Mutating an antibody against 7,8-dihydroneopterin aldolase

The target is bacterial 7,8-dihydroneopterin aldolase: MGSLGCIELRGLRVVGTHGALPEEQERAQPFEVDLDVEVDLGQAADSDDLADTVDYARAVQRAAAVVTGESFRLLEGLAGAIARAVLADQRARSVTVTVRKLRPPVAADLASVGVRLTRRSHAGTRPDPGTRPEAGDRPDPGYR

The starting antibody Fv, numbered sequentially along its heavy (H:) and light (L:) chains, with target residues left unprefixed: VH: QVQLQESGPGLVKPSQTLSLTCSFSGFSLSDKLQQVGWIRQPSGKGLEWLAYINWRDKKTYNPSLKSRLTISKDTSKNQVSLKITSVTAADTAVYFCARVRDNIPAYWGQGTLVTVSS VL: DIQMTQSTSSLSASVGDRVTITCRASQRINNDLAWYQQKPGKAVKLLIYYASVPFSGVPSRFSGSGSGTDYTLTISSLQQEDFATYFCQQSYSLPVTFGQGTKLEIK

Predicted structure:
């Protein structure tokens, strides 16, 4: 019997090499990441034991490792990878990731441009009915 | 684009010091959380981690080899160096450098073979 | 030190086959597990990290799964360029350690 709670991380600033423009692919720029991690808190709330909850320091480290260790063309790709990395912690039920580009390459006076997405752990998620191309849709030689 | 290239002596005599250099581009060790590491592979054998150095000049060594290893960096040249003292035939291997994050070597060089032989 | 074991040293398979490669850690590693591809004379390529996160640019036929001590790399439809040696690595604690590798050969 679990109680769902949320662990909040705000303002993780990390430099990385992401973006569709050639100069963005060659030069690192600052990004900001927010995470909201949905967790079953029942055991940790009862036990006061770090082993029974999501380690927020580890979530920060994994998110930062994605930003500093990869290169994506789209913010959606970066946010998706961060989400998958945070969900590597088996206690995380879902995560909402916000990624902001702090120096957006647009001809406008903007503080940032960002993407927000939510991803759920497969352990608590029904199978996605649209993930299998079937019959006329069976994955074919083009997948090689 | 992240690229790393190892350079080394090719051949080293026993008891001498082996010196290796990793030259890299597409990132800098002045950038926060960046790391470079050295990994080696003796012929037909598994991979063995040797050392990491990070952006704050923190150095971490494999305990089994720590007394013989020295890692250093030159951030302005985008270079990392590794020295192994008192080499023996057991140090014959292909030596790789890699860009590392969270103890994960993600981008590797092609490796350089070093043979220890009289 | 955490020992990483790949129980199969080589596999034979044909183009189009589904292939699985397993890796076992001597203790729980909290999904701090990476998979690599190595071809002779080439740079080692990272495929999967944190057990299931594909590295950018890696073809979608590569996937990772597992938890605790038991981990699996899956190639869903083997291609000619996939014949190589595959090894796992734990990133949970220093010293980081590698499996001995599984060589994937043409049947």
């Amino acid at each position: 019997m679990g109680s769902l709670g949320c662990i909040e991380l705000r303002g993780l600033r990390v430099v990385g090499t992401h973006g569709a423009l050639p100069e963005e692919q060659e030069r690192a720029q600052p990004f900001e990441v927010d995470l909201d991690v949905e967790v079953d808190l029942g055991q940790a709330a009862d036990s006061d034991d770090l082993a029974d909850t999501v380690d927020y320091a580890r979530a920060v480290q994994r998110a930062a490792a994605v930003v500093t260790g990869e290169s994506f063309r789209l913010l959606e790709g970066l946010a998706g990878a961060i989400a998958r990395a945070v969900l590597a912690d088996q206690r995380a039920r879902s995560v909402t990731v916000t990624v902001r580009k702090l120096r957006p390459p647009v001809a406008a006076d903007l503080a940032s441009v960002g993407v927000r997405l939510t991803r759920r752990s497969h352990a608590g998620t029904r199978p996605d009915p649209g993930t299998r191309p079937e019959a006329g849709d069976r994955p074919d030689p083009g997948y090689r | 684009q992240v690229q790393l290239q190892e350079s080394g002596p090719g051949l080293v005599k026993p008891s001498q010091t082996l010196s290796l250099t990793c030259s890299f581009s597409g990132f800098s060790l002045s950038d926060k959380l960046q790391q470079v590491g050295w990994i080696r592979q003796p012929s037909g054998k598994g991979l063995e981690w040797l050392a990491y150095i990070n952006w704050r000049d923190k150095k971490t060594y494999n305990p089994s080899l720590k007394s013989r290893l020295t890692i250093s960096k030159d951030t302005s040249k985008n270079q990392v160096s590794l020295k192994i003292t008192s080499v023996t035939a057991a140090d014959t291997a292909v030596y790789f450098c890699a860009r590392v994050r969270d103890n994960i070597p993600a981008y590797w060089g092609q490796g350089t073979l070093v043979t220890v032989s009289s | 030190d955490i020992q990483m074991t790949q129980s199969t040293s080589s596999l034979s398979a044909s183009v189009g086959d589904r292939v699985t490669i397993t890796c076992r850690a001597s203790q729980r590693i909290n999904n701090d597990l990476a998979w690599y591809q190595q071809k002779p004379g080439k740079a080692v390529k990272l495929l999967i990290y944190y057990a299931s996160v594909p590295f950018s640019g890696v073809p979608s036929r590569f996937s990772g799964s597992g938890s605790g001590t038991d981990y699996t790399l899956t190639i869903s439809s083997l291609q000619q360029e996939d014949f190589a040696t595959y090894f796992c690595q734990q990133s949970y604690s220093l010293p980081v350690t590698f499996g001995q590798g599984t060589k994937l050969e043409i049947k």

All structures and binding effects described here are computed predictions, not measurements.

1. What does L:S56D do? L:Ser56 hydrogen-bonds to the target's Glu70 through both backbone and side chain, and rests against Phe72. The mutation is predicted to be strongly deleterious, so the starting design remains the running best. The variant cannot be placed reliably on the target, plausibly because aspartate repels Glu70.

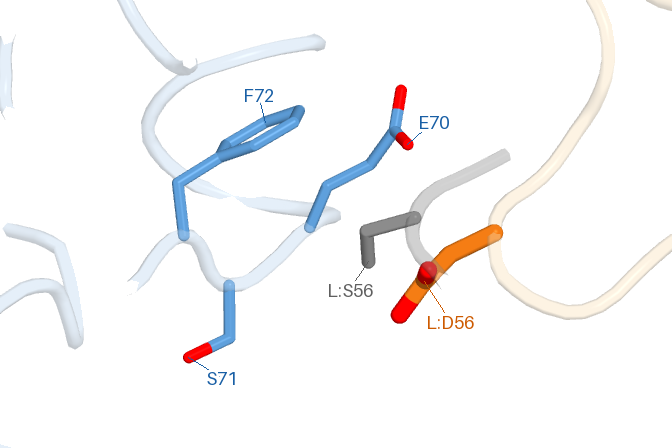
L:S56D beside Glu70, Ser71 and Phe72, with the old side chain gray, the new one orange and target residues blue. These views use one predicted model apiece and draw its polar contacts as dashes; the discussion ignores those that don't recur across predictions.

2. How does L:S52I fare? L:Ser52, in CDR-L2, makes a backbone hydrogen bond to Arg84. Isoleucine is predicted to improve binding and joins the running best. The antibody repositions, trading that bond for contact with Ala88, whose methyl group probably suits a nonpolar neighbor.

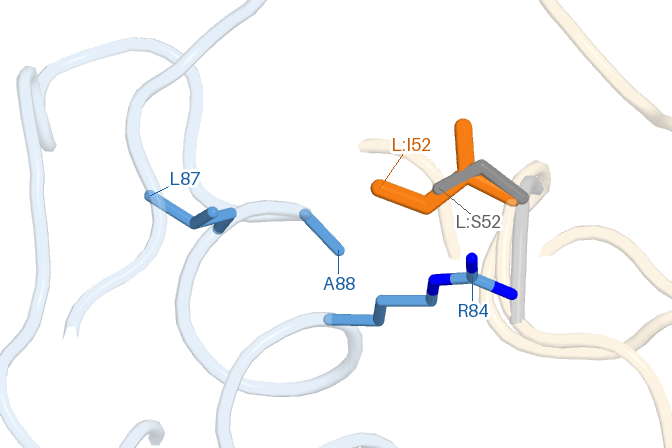
L:S52I near Arg84, Leu87 and Ala88, with the old binder overlaid on the new pose.

3. What about H:T60Y with L:F55E? H:Thr60 has no lasting target contact, while L:Phe55 lies against Glu70. The pair is predicted to be neutral and is not kept. The tyrosine touches Arg138 and Pro139 and hydrogen-bonds to the Asp140 backbone, but the glutamate puts a like charge beside Glu70, and H:Arg101 loses its bond to Thr68. Gains and losses may cancel.

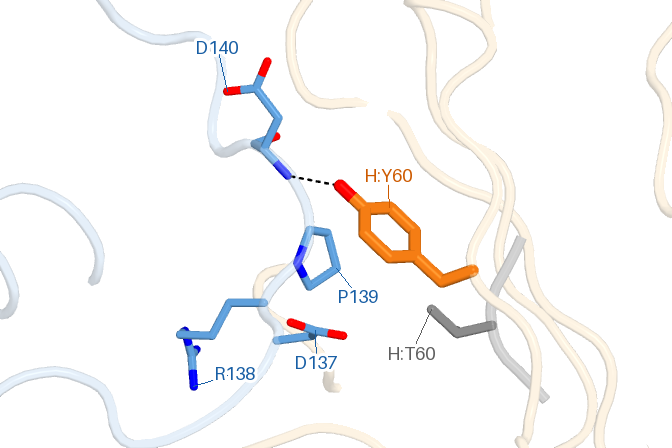
H:T60Y alongside Asp137, Arg138, Pro139 and Asp140.

4. What follows from H:L33I plus L:Y49F? H:Leu33 touches Thr68, and the framework residue L:Tyr49 sits against Val66 and Glu70, hydrogen-bonding to the latter. Predicted affinity is lower, and the running best stands. Phenylalanine preserves the packing but lacks the bonding hydroxyl, L:Ser56 also loses a bond to Glu70, and isoleucine only grazes Thr68. Either mutation could be responsible.

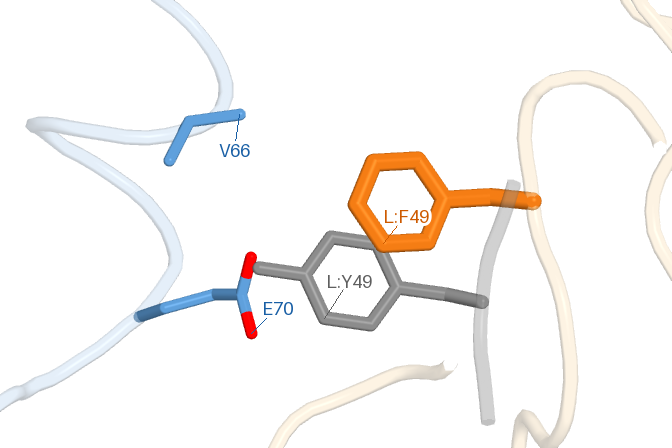
L:Y49F next to Val66 and Glu70.

5. How do L:Y49I and L:Y92F affect binding? L:Tyr49 engages Val66 and Glu70, whereas L:Tyr92 has no consistent partner. This variant is predicted to impair binding and is dropped. Isoleucine hardly reaches Glu70, and L:Phe92 stays unengaged. Losing tyrosine's ring and hydroxyl at L:49 is the likelier cause, though it is not tested alone.

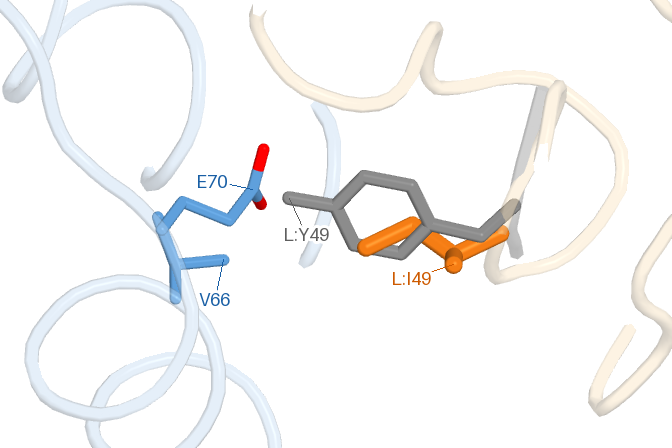
L:Y49I with Val66 and Glu70.

6. What happens with H:Q35A and H:D102N? H:Gln35 makes no regular contact, while H:Asp102, in CDR-H3, forms a salt bridge with Arg58. Predicted affinity is much lower, so neither is kept. In an altered pose, alanine finds no partner, and asparagine leans on Gln61 and bonds to its backbone. That may be poor compensation for a charge pair, although the alanine could also unsettle the antibody.

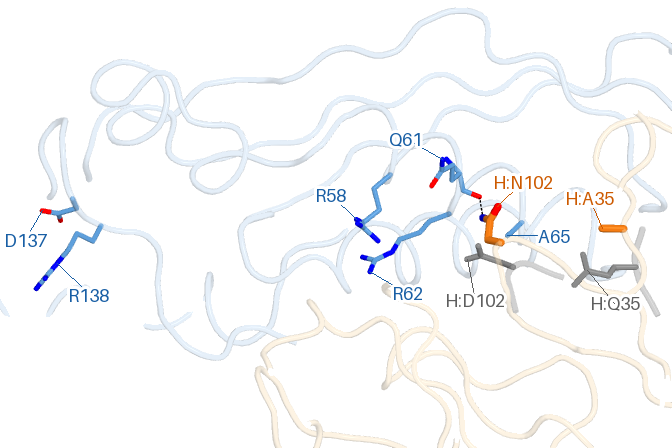
H:D102N and H:Q35A, shown with Arg58, Gln61, Arg62 and Ala65.

7. What is the effect of H:R101Q with L:S56P? H:Arg101 hydrogen-bonds to Thr68, and L:Ser56 holds Glu70 and touches Phe72. The combination is predicted to diminish binding and is set aside. Glutamine settles against Gly69, while proline meets Glu70 without bonding to it. Proline has neither a hydroxyl nor a backbone NH to donate, which may explain part of the loss.

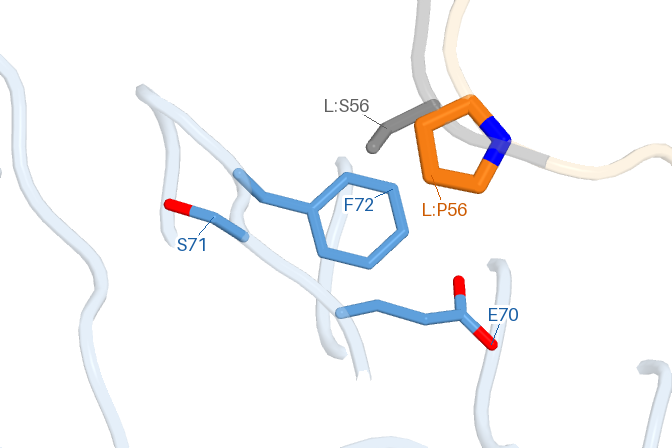
L:S56P near Glu70, Ser71 and Phe72.

8. How does the design respond to L:N30Y? L:Asn30, in CDR-L1, hydrogen-bonds through its backbone to Arg62. Tyrosine is predicted to impair binding severely, leaving the running best unchanged. No dependable binding arrangement emerges, so contacts cannot explain the result; the ring may simply be too bulky here.

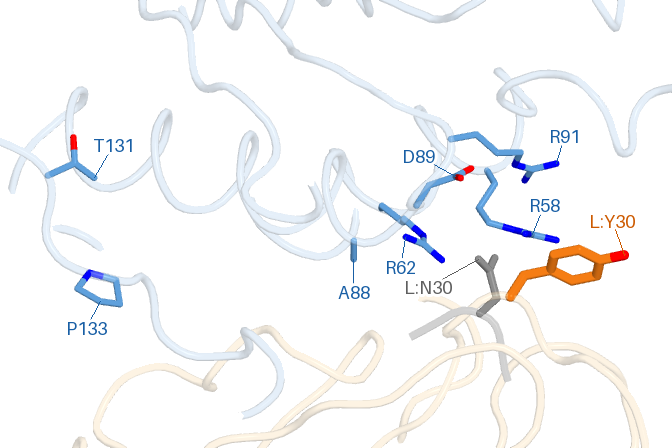
L:N30Y amid Arg58, Arg62, Ala88 and Asp89.

9. What do L:P54E and L:Y92N do together? L:Pro54 just brushes Glu70 and Arg84, and L:Tyr92 has no stable contact. The variant is predicted to be neutral and is not carried forward. Glutamate forms a salt bridge with Arg84 and asparagine stays free, while the antibody moves and H:Arg99 loses its bond to the Thr68 backbone. The new bridge may only offset that loss and the cost of stripping water from two charges.

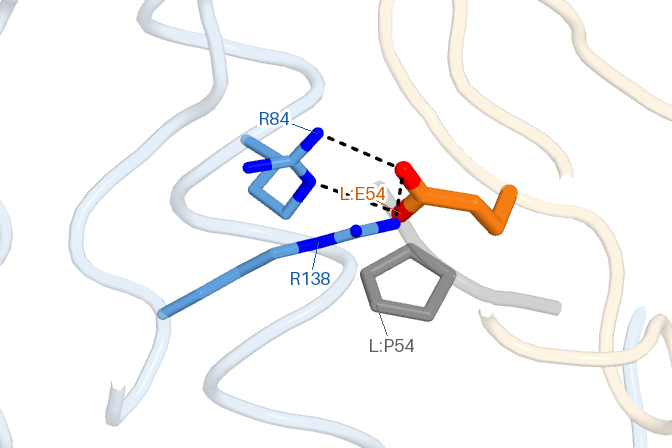
L:P54E with Arg84 and Arg138.

10. What comes of H:W55G plus L:V53T? H:Trp55 has no persistent target contact, while L:Val53 nestles against Arg84 and Ala85 on a target helix. The pair is predicted to be highly deleterious and is discarded. With no trustworthy pose, the cause is uncertain: threonine may be too polar for that patch, or glycine may loosen CDR-H2.

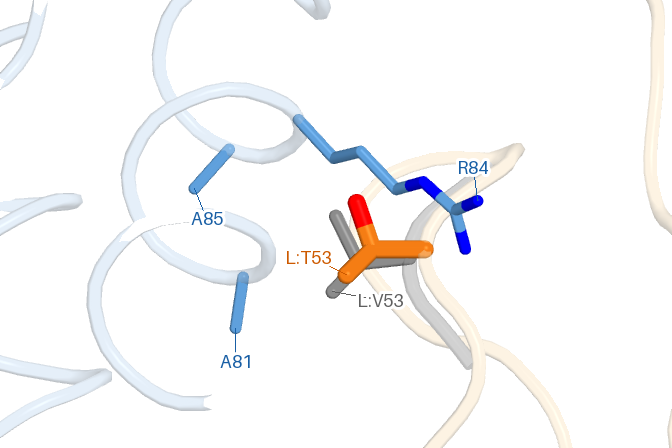
L:V53T near Ala81, Arg84 and Ala85, with the variant overlaid on the earlier pose.

11. How about H:Q34M with L:N30D? H:Gln34 skims Thr68, and L:Asn30 has its backbone bond to Arg62. Together the mutations are predicted to boost binding, and both enter the running best. As the pose adjusts, methionine fits against Thr68, and aspartate retains the backbone bond while adding a salt bridge to Arg62. Unlike tyrosine, it brings complementary charge without extra bulk. Either new contact could underlie the gain.

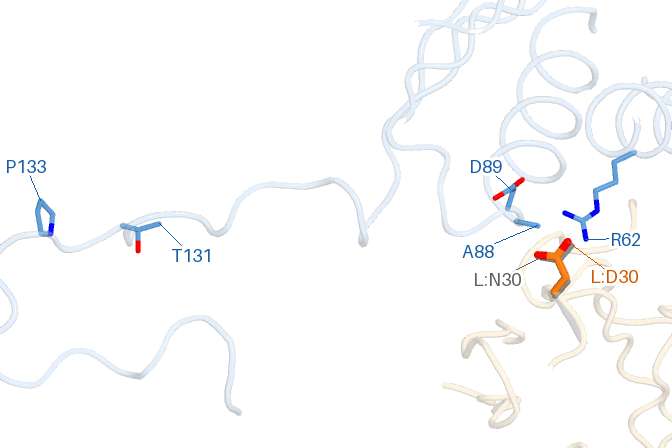
L:N30D beside Arg62, Ala88 and Asp89.

12. What does L:D32S change? L:Asp32 forms salt bridges with Arg58 and Arg62. Predicted affinity is lower, so aspartate stays. Serine offers only a hydrogen bond to Arg62, L:Asp30 switches its bridge from Arg62 to Arg58, and H:Asp102 loses its own. The charge at L:32 appears to organize this network.

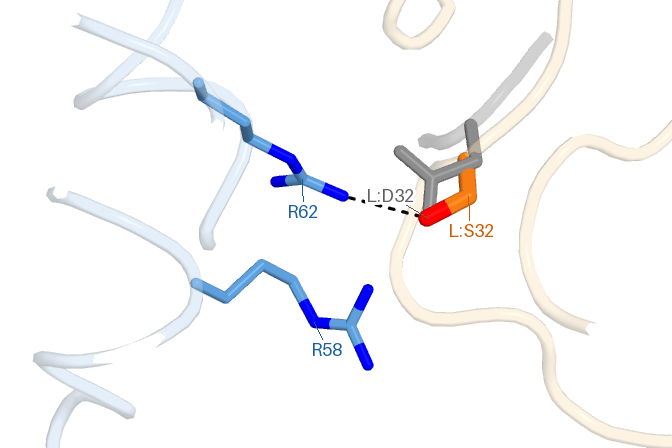
L:D32S facing Arg58 and Arg62.

13. Where do H:D102S and L:I52L lead? H:Asp102 pairs with Arg58, while L:Ile52 now only lightly contacts Arg84, Leu87 and Ala88. The variant is predicted to diminish binding sharply and is dropped. Leucine makes the same faint contacts, but serine gives up the salt bridge and merely grazes Gln61 and Ala65. As with H:D102N, lost charge is the main suspect, though neither variant isolates it.

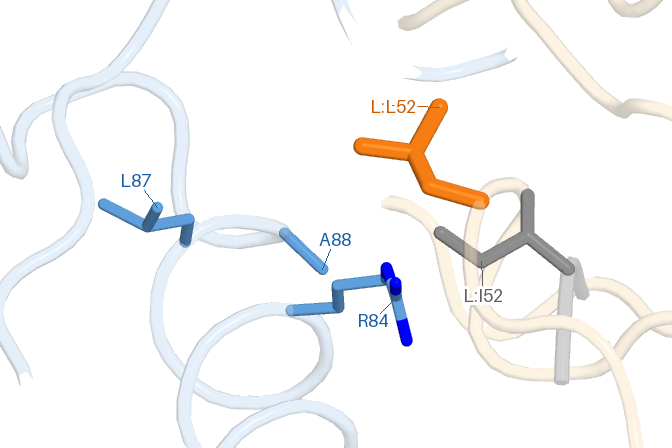
L:I52L by Arg84, Leu87 and Ala88.

14. How do H:R101M and L:F55R fare? H:Arg101 touches and hydrogen-bonds to Thr68, and L:Phe55 rests on Glu70. The pair is predicted to be beneficial and joins the running best. Methionine lies against Ala65 and Gly69, while the new arginine forms a salt bridge with Glu70 and bonds to the Gly69 backbone. In the resettled complex, H:Tyr107 also bonds to that backbone, and H:Arg99 moves from it to Thr68's. Both charge matching and nonpolar packing may contribute.

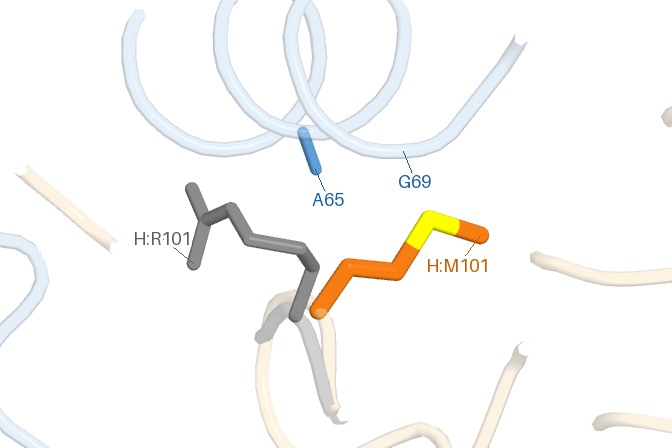
H:R101M near Ala65 and Gly69, with the old binder overlaid on the new pose.

15. What results from H:R99S with L:D32L? H:Arg99 bonds to the Thr68 backbone, and L:Asp32 now pairs with Arg58, Arg62, Arg132 and Arg138. Predicted affinity is far lower, and neither mutation is kept. Serine loses hold of the target, leucine scarcely meets Arg58 and Arg62, and L:Asp30 loses its bridge to Arg62. A greasy side chain probably suits this arginine cluster poorly, though both mutations may matter.

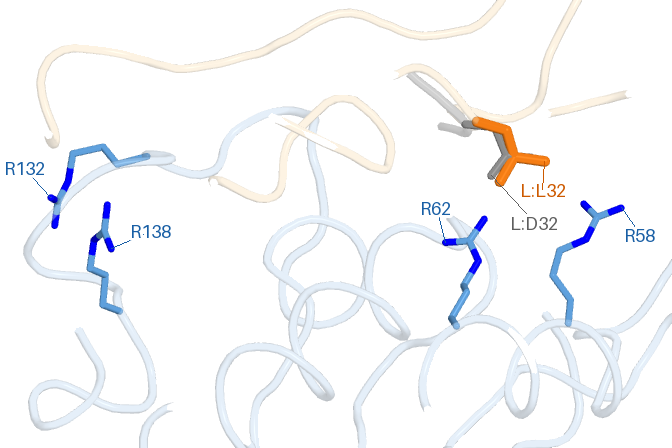
L:D32L among Arg58, Arg62, Arg132 and Arg138.

The overall best design is variant 14, which carries L:S52I, H:Q34M, L:N30D, H:R101M and L:F55R. Its predicted affinity is much higher than the starting design's, and its interface is modelled with confidence.

Its sequence is: VH: QVQLQESGPGLVKPSQTLSLTCSFSGFSLSDKLMQVGWIRQPSGKGLEWLAYINWRDKKTYNPSLKSRLTISKDTSKNQVSLKITSVTAADTAVYFCARVMDNIPAYWGQGTLVTVSS VL: DIQMTQSTSSLSASVGDRVTITCRASQRIDNDLAWYQQKPGKAVKLLIYYAIVPRSGVPSRFSGSGSGTDYTLTISSLQQEDFATYFCQQSYSLPVTFGQGTKLEIK

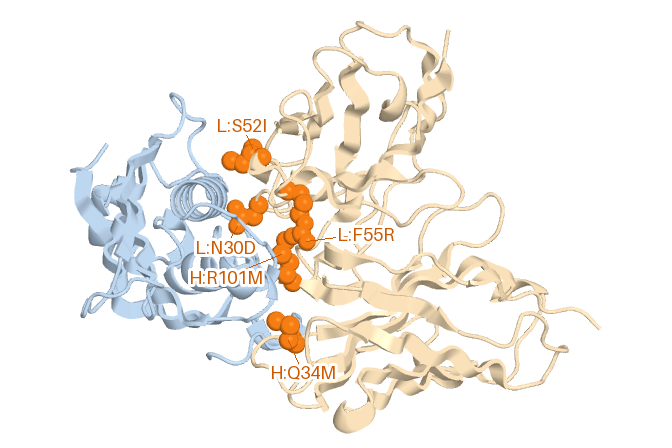
The final complex, with the target pale blue, the binder pale orange and side chains that differ from the start as orange spheres.

What does this target want from a binder? The predictions favor small acidic side chains around Arg58 and Arg62, supplied by L:Asp30, L:Asp32 and H:Asp102, which between them also reach Arg132 and Arg138. Around Glu70 they favor hydrogen-bond donors and positive charge: L:Tyr49, L:Ser56 and L:Arg55. Along the helices they favor nonpolar side chains, with H:Leu33 and H:Met34 at Thr68, H:Met101 at Ala65 and Gly69, L:Val53 at Arg84 and Ala85, and L:Ile52 near Ala88. H:Arg99 adds a hydrogen bond to the Thr68 backbone.

Single mutations argue against aspartate at L:56, tyrosine at L:30 and serine at L:32. Less directly, the paired predictions discourage removing the charge at H:102, replacing L:Tyr49, placing proline at L:56 or making L:53 polar.